The target is a ricin B lectin domain-containing protein from Actinomycetes, possibly a single domain of it: MFRNSVKKAAVVGALSAAGLLATLPSPAQAASGFTVRVEPESNPFLFLDVNGGATGDGAQIIQWSLSGDNQIWTFQPSGSHYQIVNRRSGKCITSDGLPGTPLYQWRCKGTALQQWDTSLTPSTGLAYSIRNVGSGLFMEVSGDSGAQGTAIDTWYWNGGLNQYFLGTTAY

The starting design is a 75-residue minibinder: MKKFKDYRVRFPDDPDVPEVTLRLNFLDSPAKVEEYIAHYEAMPLVEVMLGSSLAAVARYKRRKLANLRVILARL

Co-folded model of the target and the binder:
Amino acid sequence: MFRNSVKKAAVVGALSAAGLLATLPSPAQAASGFTVRVEPESNPFLFLDVNGGATGDGAQIIQWSLSGDNQIWTFQPSGSHYQIVNRRSGKCITSDGLPGTPLYQWRCKGTALQQWDTSLTPSTGLAYSIRNVGSGLFMEVSGDSGAQGTAIDTWYWNGGLNQYFLGTTAY
Amino acid sequence: MKKFKDYRVRFPDDPDVPEVTLRLNFLDSPAKVEEYIAHYEAMPLVEVMLGSSLAAVARYKRRKLANLRVILARL
Repeated sequence: MFRNSVKKAAVVGALSAAGLLATLPSPAQAASGFTVRVEPESNPFLFLDVNGGATGDGAQIIQWSLSGDNQIWTFQPSGSHYQIVNRRSGKCITSDGLPGTPLYQWRCKGTALQQWDTSLTPSTGLAYSIRNVGSGLFMEVSGDSGAQGTAIDTWYWNGGLNQYFLGTTAY
Repeated sequence: MKKFKDYRVRFPDDPDVPEVTLRLNFLDSPAKVEEYIAHYEAMPLVEVMLGSSLAAVARYKRRKLANLRVILARL
């Protein structure tokens, strides 16, 4: 009974196609949005964090040392802008539109105060400015402070390292 | 209120690595620093910043690990 020879040829063809599919998906998933921890350039090894790991509306955005999934953010396309969505809470980084007031998480409503534009630094291609669409103000570490627990707010553009951010692994 | 100690770390043999100021009050044990090392070692070259080159991501990862190893050696 010699069923093997004819069916092996068909199976070999299918295996070749499956092998090609296994090599395709990598960088395409990053093109529509990305999921990262966010590190200020002013304070290496601190990350954008929801204070206390809270999941409720109004919880403040701070910088804090490496911890859990409340430091993982999806920059999700929203029209020509991004919403910045917390992995733990599913909520959006939100501004009140005023300079120097802390950012907070809130239920995603699609408002301009929950929409952000990123711009890469031309010289490195790594760091971003992050501008609020609703106010035109830029995300920053408040007062250029190095302390854990320092609020993240928005301010007028000044080009300080506390207004530049890097994405790192969501691990 | 705890006072921070600021340590400036330079890498004169690697001109791509700029001077950084490190706040050691939270990187104060070998176990904590090793947690950070594991984090950056796990960083994939393709799952990171939108628009970044692989070369730039590799330099960033190398710099972070070099800084952490300097901190670890001082503990």

The site combines target loop residues, including Phe45, Leu66 and Leu126, with strands carrying Glu39 and Leu166 through Thr169. The binder's Phe26, Leu27 and both helices gather around target Phe45, while its Tyr40, Tyr60 and Lys64 make polar contacts with target Glu39. All structures and binding effects described here are computed predictions, not laboratory measurements.

What happens when the binder's loop residue Val48 changes to Pro? The mutant is a far better predicted binder and becomes the working design. Valine only grazes target Phe34 and Val36, whereas proline rests against target Leu126 and Gly167. Binder Pro44 and Val46 also take over from Met43 against target Thr169, suggesting that the whole loop settles more snugly along the strand.

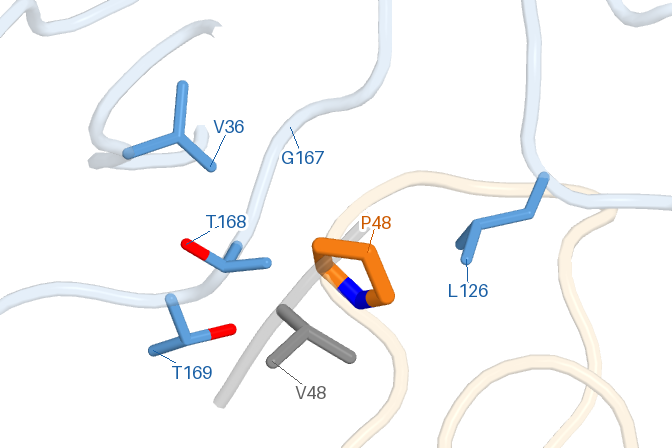
Val48 to Pro, with the old side chain gray, the new one orange, and target residues, including Leu126 and Gly167, blue. These views use one predicted model apiece and draw its polar contacts as dashes; the description keeps to bonds found in a majority of the models.

How does the working design respond to Leu24 to Tyr in strand 2, Phe26 to Tyr in a loop, and Lys64 to Glu in helix 2? Together they are predicted to impair binding severely and are discarded. Both tyrosines lose contact with target Phe45. Glutamate removes the salt bridge to target Glu39 and puts a like charge nearby, a plausible penalty that this mutant cannot isolate.

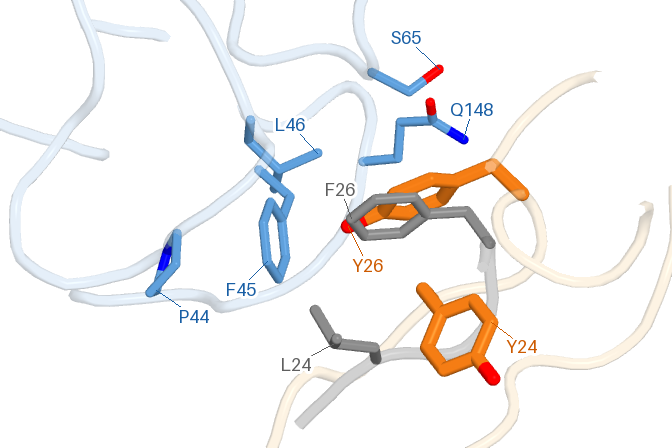
Phe26 to Tyr and Leu24 to Tyr, with target Phe45, Leu46, Ser65 and Gln148.

What of the loop mutations Pro44 to Ser and Glu47 to Ala, with Arg59 to Lys in helix 2? This is a poorer predicted binder, so the working design stands. Ser44 gains a backbone hydrogen bond to target Thr169 but gives up proline's contact with target Tyr171. The other two mutations remove faint contacts with target Thr169 and Thr124. The new bond may not repay the lost packing.

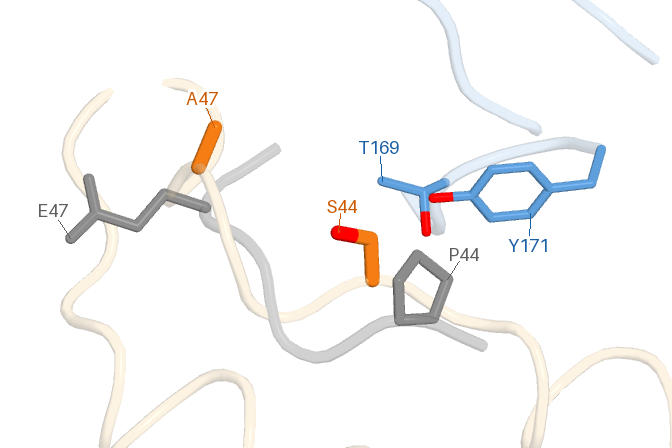
Pro44 to Ser and Glu47 to Ala, with target Thr169 and Tyr171.

What follows from Leu27 to Glu in a loop, plus Ala56 to Leu and Lys64 to Asn in helix 2? The set is predicted to be very harmful and is dropped. Leu56 reaches target Gly125 and Leu126, but Glu27 leaves target Phe45, and the shorter, neutral Asn64 cannot form a salt bridge with target Glu39. Either loss could outweigh the added contacts.

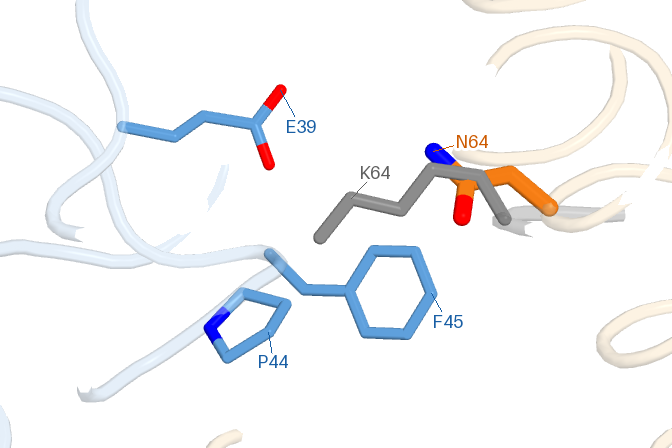
Lys64 to Asn, with target Glu39, Pro44 and Phe45.

How do Leu24 to Tyr, Leu27 to Tyr and Pro44 to Trp fare together? They give a far poorer predicted binder and are not kept. In the working design, both leucines touch target Phe45, and the proline meets target Thr169 and Tyr171. The mutant cannot be placed reliably on the target, so crowding by the larger rings is only a guess.

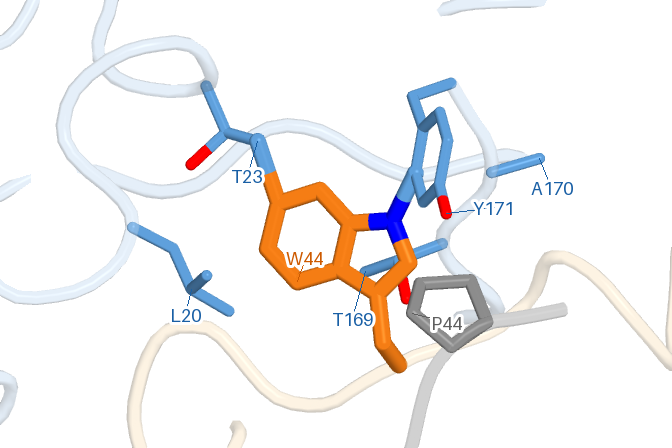
Pro44 to Trp, with target Thr169, Ala170 and Tyr171.

What comes of Tyr36 to Val in helix 1 and Leu50 to Tyr in a loop? The pair is predicted to impair binding greatly and is set aside. Again, the mutant's position is uncertain. Tyr36 normally hydrogen-bonds to the backbone of target Phe45 and Leu66, which valine's side chain cannot do, while Leu50 merely brushes target Ala31. Losing Tyr36 therefore seems the likelier cause.

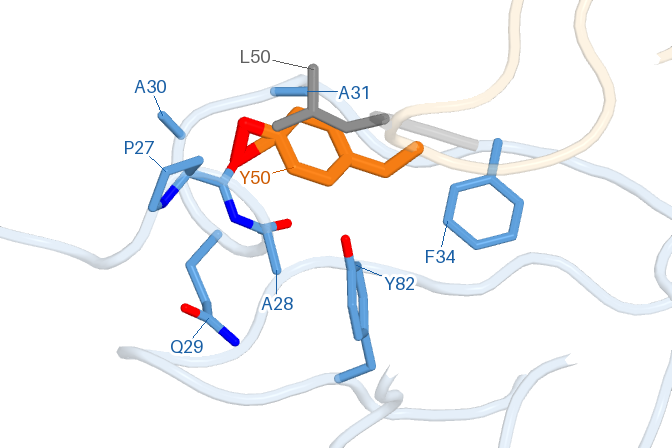
Leu50 to Tyr, with target Ala31, Phe34 and Tyr82.

And if Leu50 goes to Phe, alongside Arg59 to Lys? This is predicted to be harmful, and neither mutation stays. Position 50 swaps a glancing contact with target Ala31 for one with target Leu120, and position 59 loses its light touch on target Thr124. Such small differences do not explain the result.

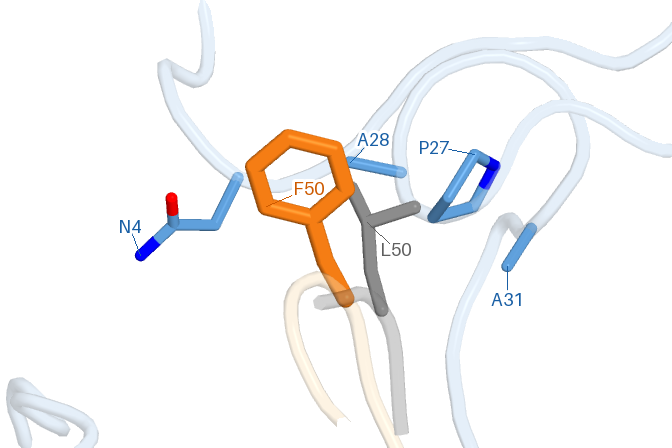
Leu50 to Phe, with target Pro27, Ala28 and Ala31.

What does Tyr40 to Trp in helix 1 do alone? It makes a much poorer predicted binder, so tyrosine remains. Tryptophan keeps contact with target Phe45 but loses the hydrogen bond to target Glu39. It also meets target Phe47, which binder Tyr36 no longer touches. Both the missing hydroxyl and the different ring shape may contribute.

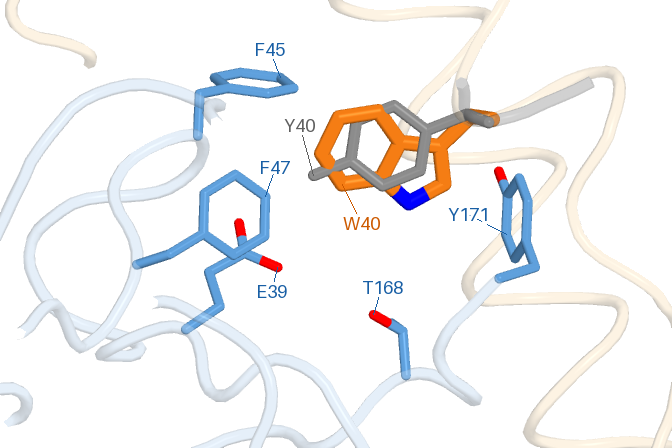
Tyr40 to Trp, with target Glu39, Phe45 and Phe47.

Where do the loop mutations Phe26 to Tyr and Leu50 to His lead? They are predicted to impair binding, and the working design is unchanged. Tyr26 keeps phenylalanine's contacts and adds a hydrogen bond to the backbone of target Pro44, but binder Leu24 comes away from target Phe45. His50 only skims target Leu120. Lost packing, or the cost of taking polar groups out of water, may outweigh the new bond.

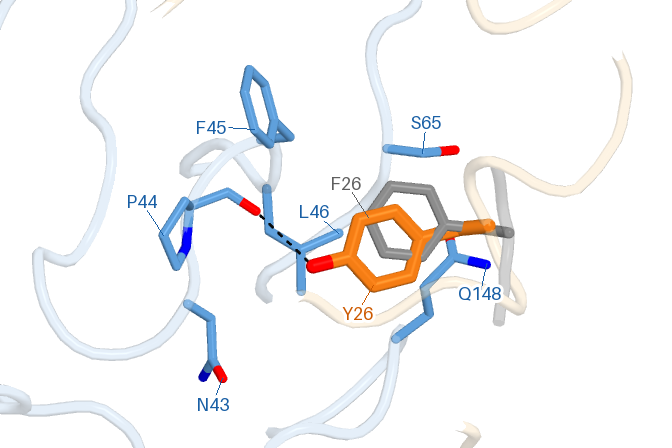
Phe26 to Tyr, with target Pro44, Phe45, Leu46, Ser65 and Gln148.

What is the effect of His39 to Phe in helix 1 with Ala66 to His in helix 2? The pair is predicted to improve binding and joins the working design. Phe39 retains histidine's contacts with target Arg37 and Leu66 and adds target Phe47, Thr168 and Ala170. Binder position 66 has no lasting contact before or after, so broader nonpolar packing by Phe39 is the likelier, though unisolated, cause. Binder Tyr60 gains a hydrogen bond to target Thr168, while Tyr40 loses its bond to target Glu39, a bond that thus appears dispensable.

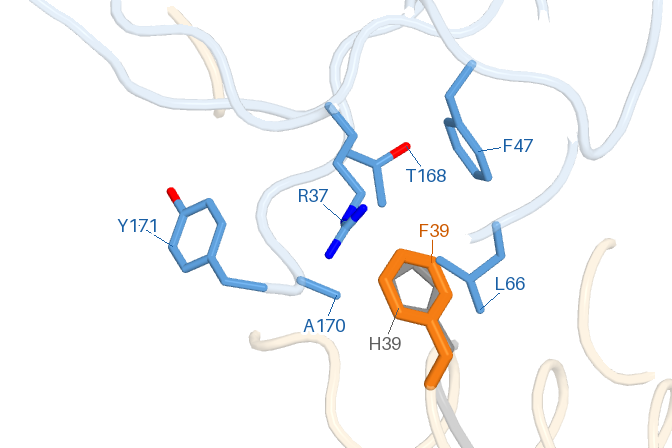
His39 to Phe, with target Arg37, Phe47, Leu66, Thr168 and Ala170.

How does Lys64 to Leu in helix 2 fare by itself? It is predicted to be very harmful, so lysine stays. Leucine still lies against target Phe45 and adds target Pro44, but the salt bridge to target Glu39 is gone. Binder Tyr40 regains its hydrogen bond to that glutamate, while Phe39 and Tyr60 lose interactions with target Thr168. Since the mutants carrying Glu and Asn here also fare badly, the positive charge is probably what matters.

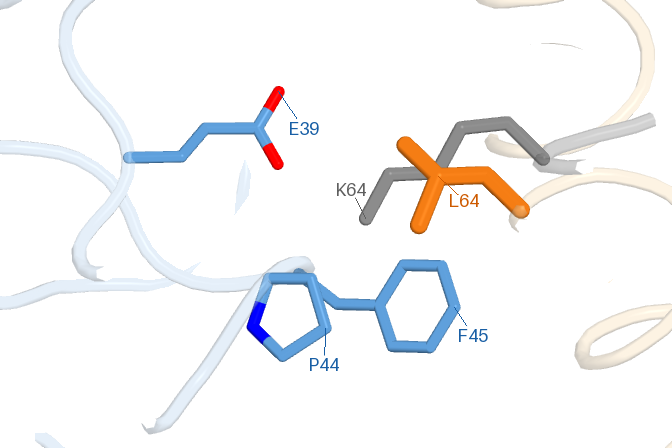
Lys64 to Leu, with target Glu39, Pro44 and Phe45.

What about Leu22 to Ala in strand 2 together with Tyr40 to His? The result is a far poorer predicted binder, and both are dropped. Alanine gives up light contacts with target Pro44 and Phe45. His40 still touches target Phe45, but the binder shifts, its Arg23 gaining a salt bridge to target Asp144 as Phe39 and Tyr60 lose interactions with target Thr168. The smaller side chains may support the original seating less well, though their effects cannot be separated.

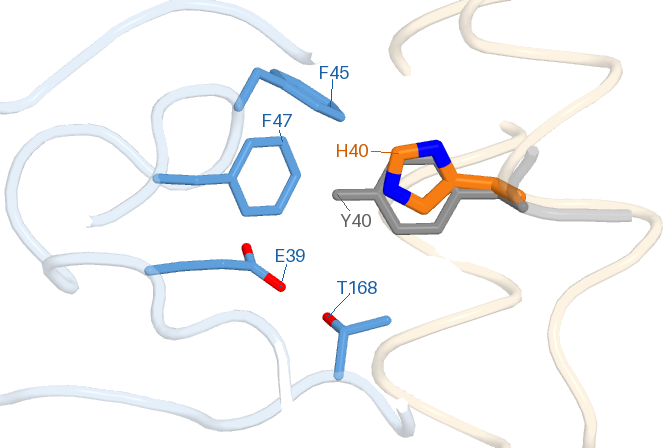
Tyr40 to His, with target Glu39, Phe45, Phe47 and Thr168.

What happens when the loop residue Met43 changes to Tyr? The mutation is predicted to impair binding and is not kept. Methionine lies against target Thr168 and Ala170, whereas tyrosine finds no stable partner. Binder Val46 also leaves target Thr169, although Phe39 reaches it and Tyr40 again bonds to target Glu39. A flexible chain seems to fit this spot better than a rigid ring.

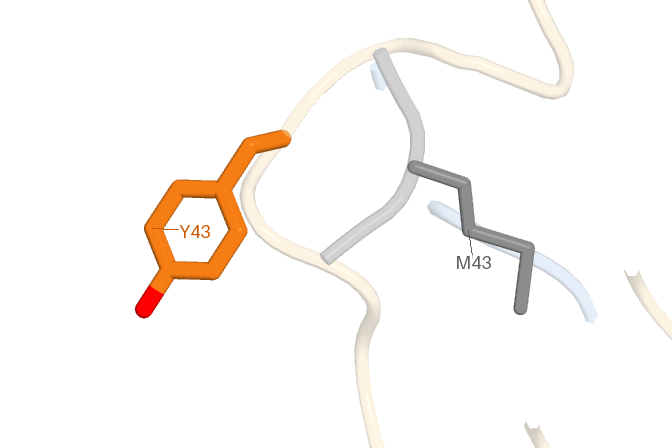
Met43 to Tyr, with the old binder laid onto the new pose and no target residue near enough to be drawn.

What do the loop mutations Asp14 to Glu and Leu50 to Pro do, combined with Asn67 to Met in helix 2? They are predicted to be helpful, and all three enter the working design. Pro50 rests on target Phe34, whereas leucine by now has no consistent contact. Met67 keeps asparagine's contact with target Phe45 with a less polar side chain, and position 14 stays off the interface. Binder Phe4, Leu22 and Ala56 also gain contacts with target Ala147, Pro44 and Gly125, respectively. Proline and methionine both plausibly suit their aromatic partners, but neither can be credited alone.

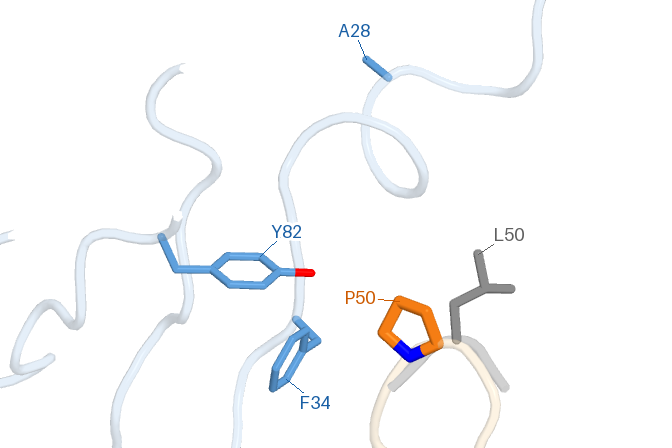
Leu50 to Pro, with target Ala28, Phe34 and Tyr82.

How does the working design take Leu22 to Ile with Pro48 to Ala? The pair is predicted to be roughly neutral and is not adopted. Ile22 touches target Pro44 more lightly than leucine does. Ala48 keeps target Thr168 and trades target Leu126 and Gly167 for Thr169. This suggests that proline's advantage over valine lies less in its ring than in a compact shape without valine's branch next to the backbone.

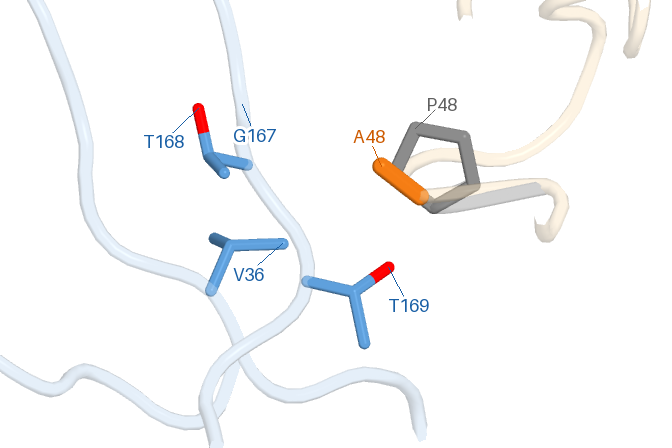
Pro48 to Ala, with the old binder laid onto the new pose, beside target Val36, Gly167, Thr168 and Thr169.

What results from Phe4 to Ile, Phe26 to Gln and Leu27 to Met, all in loops? This mutant is a poorer predicted binder, so the working design stands. Ile4 loses phenylalanine's contacts with target Gly146 and Ala147. Gln26 keeps the polar target residues Ser65 and Gln148 but leaves the nonpolar Phe45 and Leu46, while Met27 still meets target Phe45. Losing the packing of one or both rings is the likely cost.

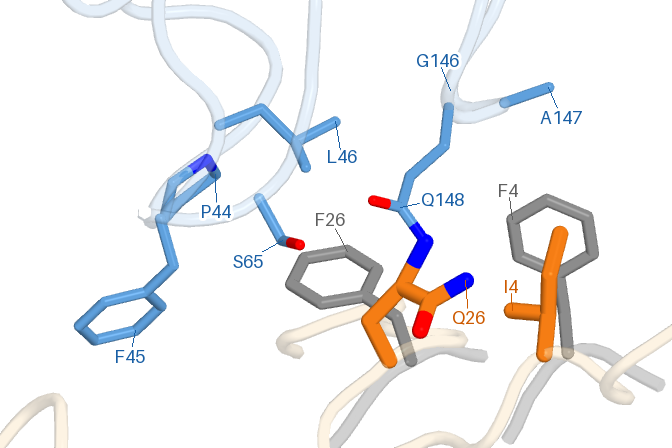
Phe26 to Gln and Phe4 to Ile, with target Phe45, Leu46, Ser65, Gly146, Ala147 and Gln148.

The best design overall carries Asp14 to Glu, His39 to Phe, Val48 to Pro, Leu50 to Pro, Ala66 to His and Asn67 to Met. It is a far better predicted binder than the start, with a confidently modelled interface. Its sequence is: MKKFKDYRVRFPDEPDVPEVTLRLNFLDSPAKVEEYIAFYEAMPLVEPMPGSSLAAVARYKRRKLHMLRVILARL

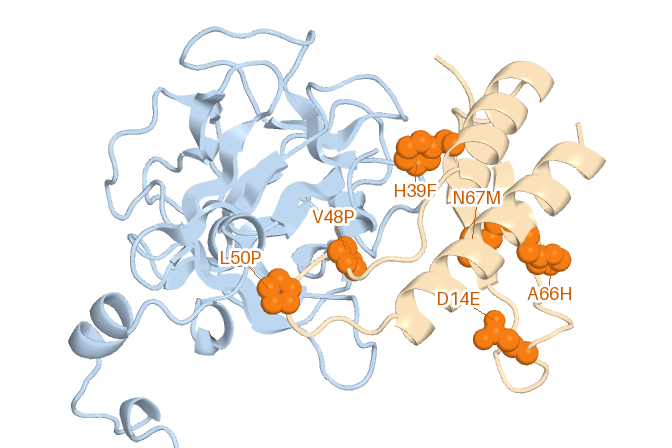
The whole final complex, with the target pale blue, the binder pale orange, and side chains that differ from the start as orange spheres.

Against this target, the predictions favor a binder that surrounds target Phe45 with aromatic and nonpolar side chains, here Phe26, Leu27, Tyr36, Tyr40, Met67 and Leu68. They also favor polar partners for target Glu39, namely a positive Lys64 and the hydroxyl of Tyr60, although the latter is never varied. Binder Tyr36 adds hydrogen bonds to the target backbone, and Phe39 lays a nonpolar ring against target Arg37 and Leu66. Along the target stretch from Gly167 to Tyr171, the preferred binder loop has a flexible Met43, a proline at 44 and a compact Pro or Ala at 48, followed by Pro50 against target Phe34.

The predictions most clearly disfavor removing the charge at binder position 64, or placing Trp at 40, Tyr at 43 or Val at 48. With less certainty, because those mutations come in groups, they also disfavor losing Tyr36 or Phe4, more polar side chains at 26 or 27, His at 40, Ser or Trp at 44, and aromatic rings at 24 or 50. Added contacts or hydrogen bonds often fail to help predicted binding when existing packing or the salt bridge is given up for them.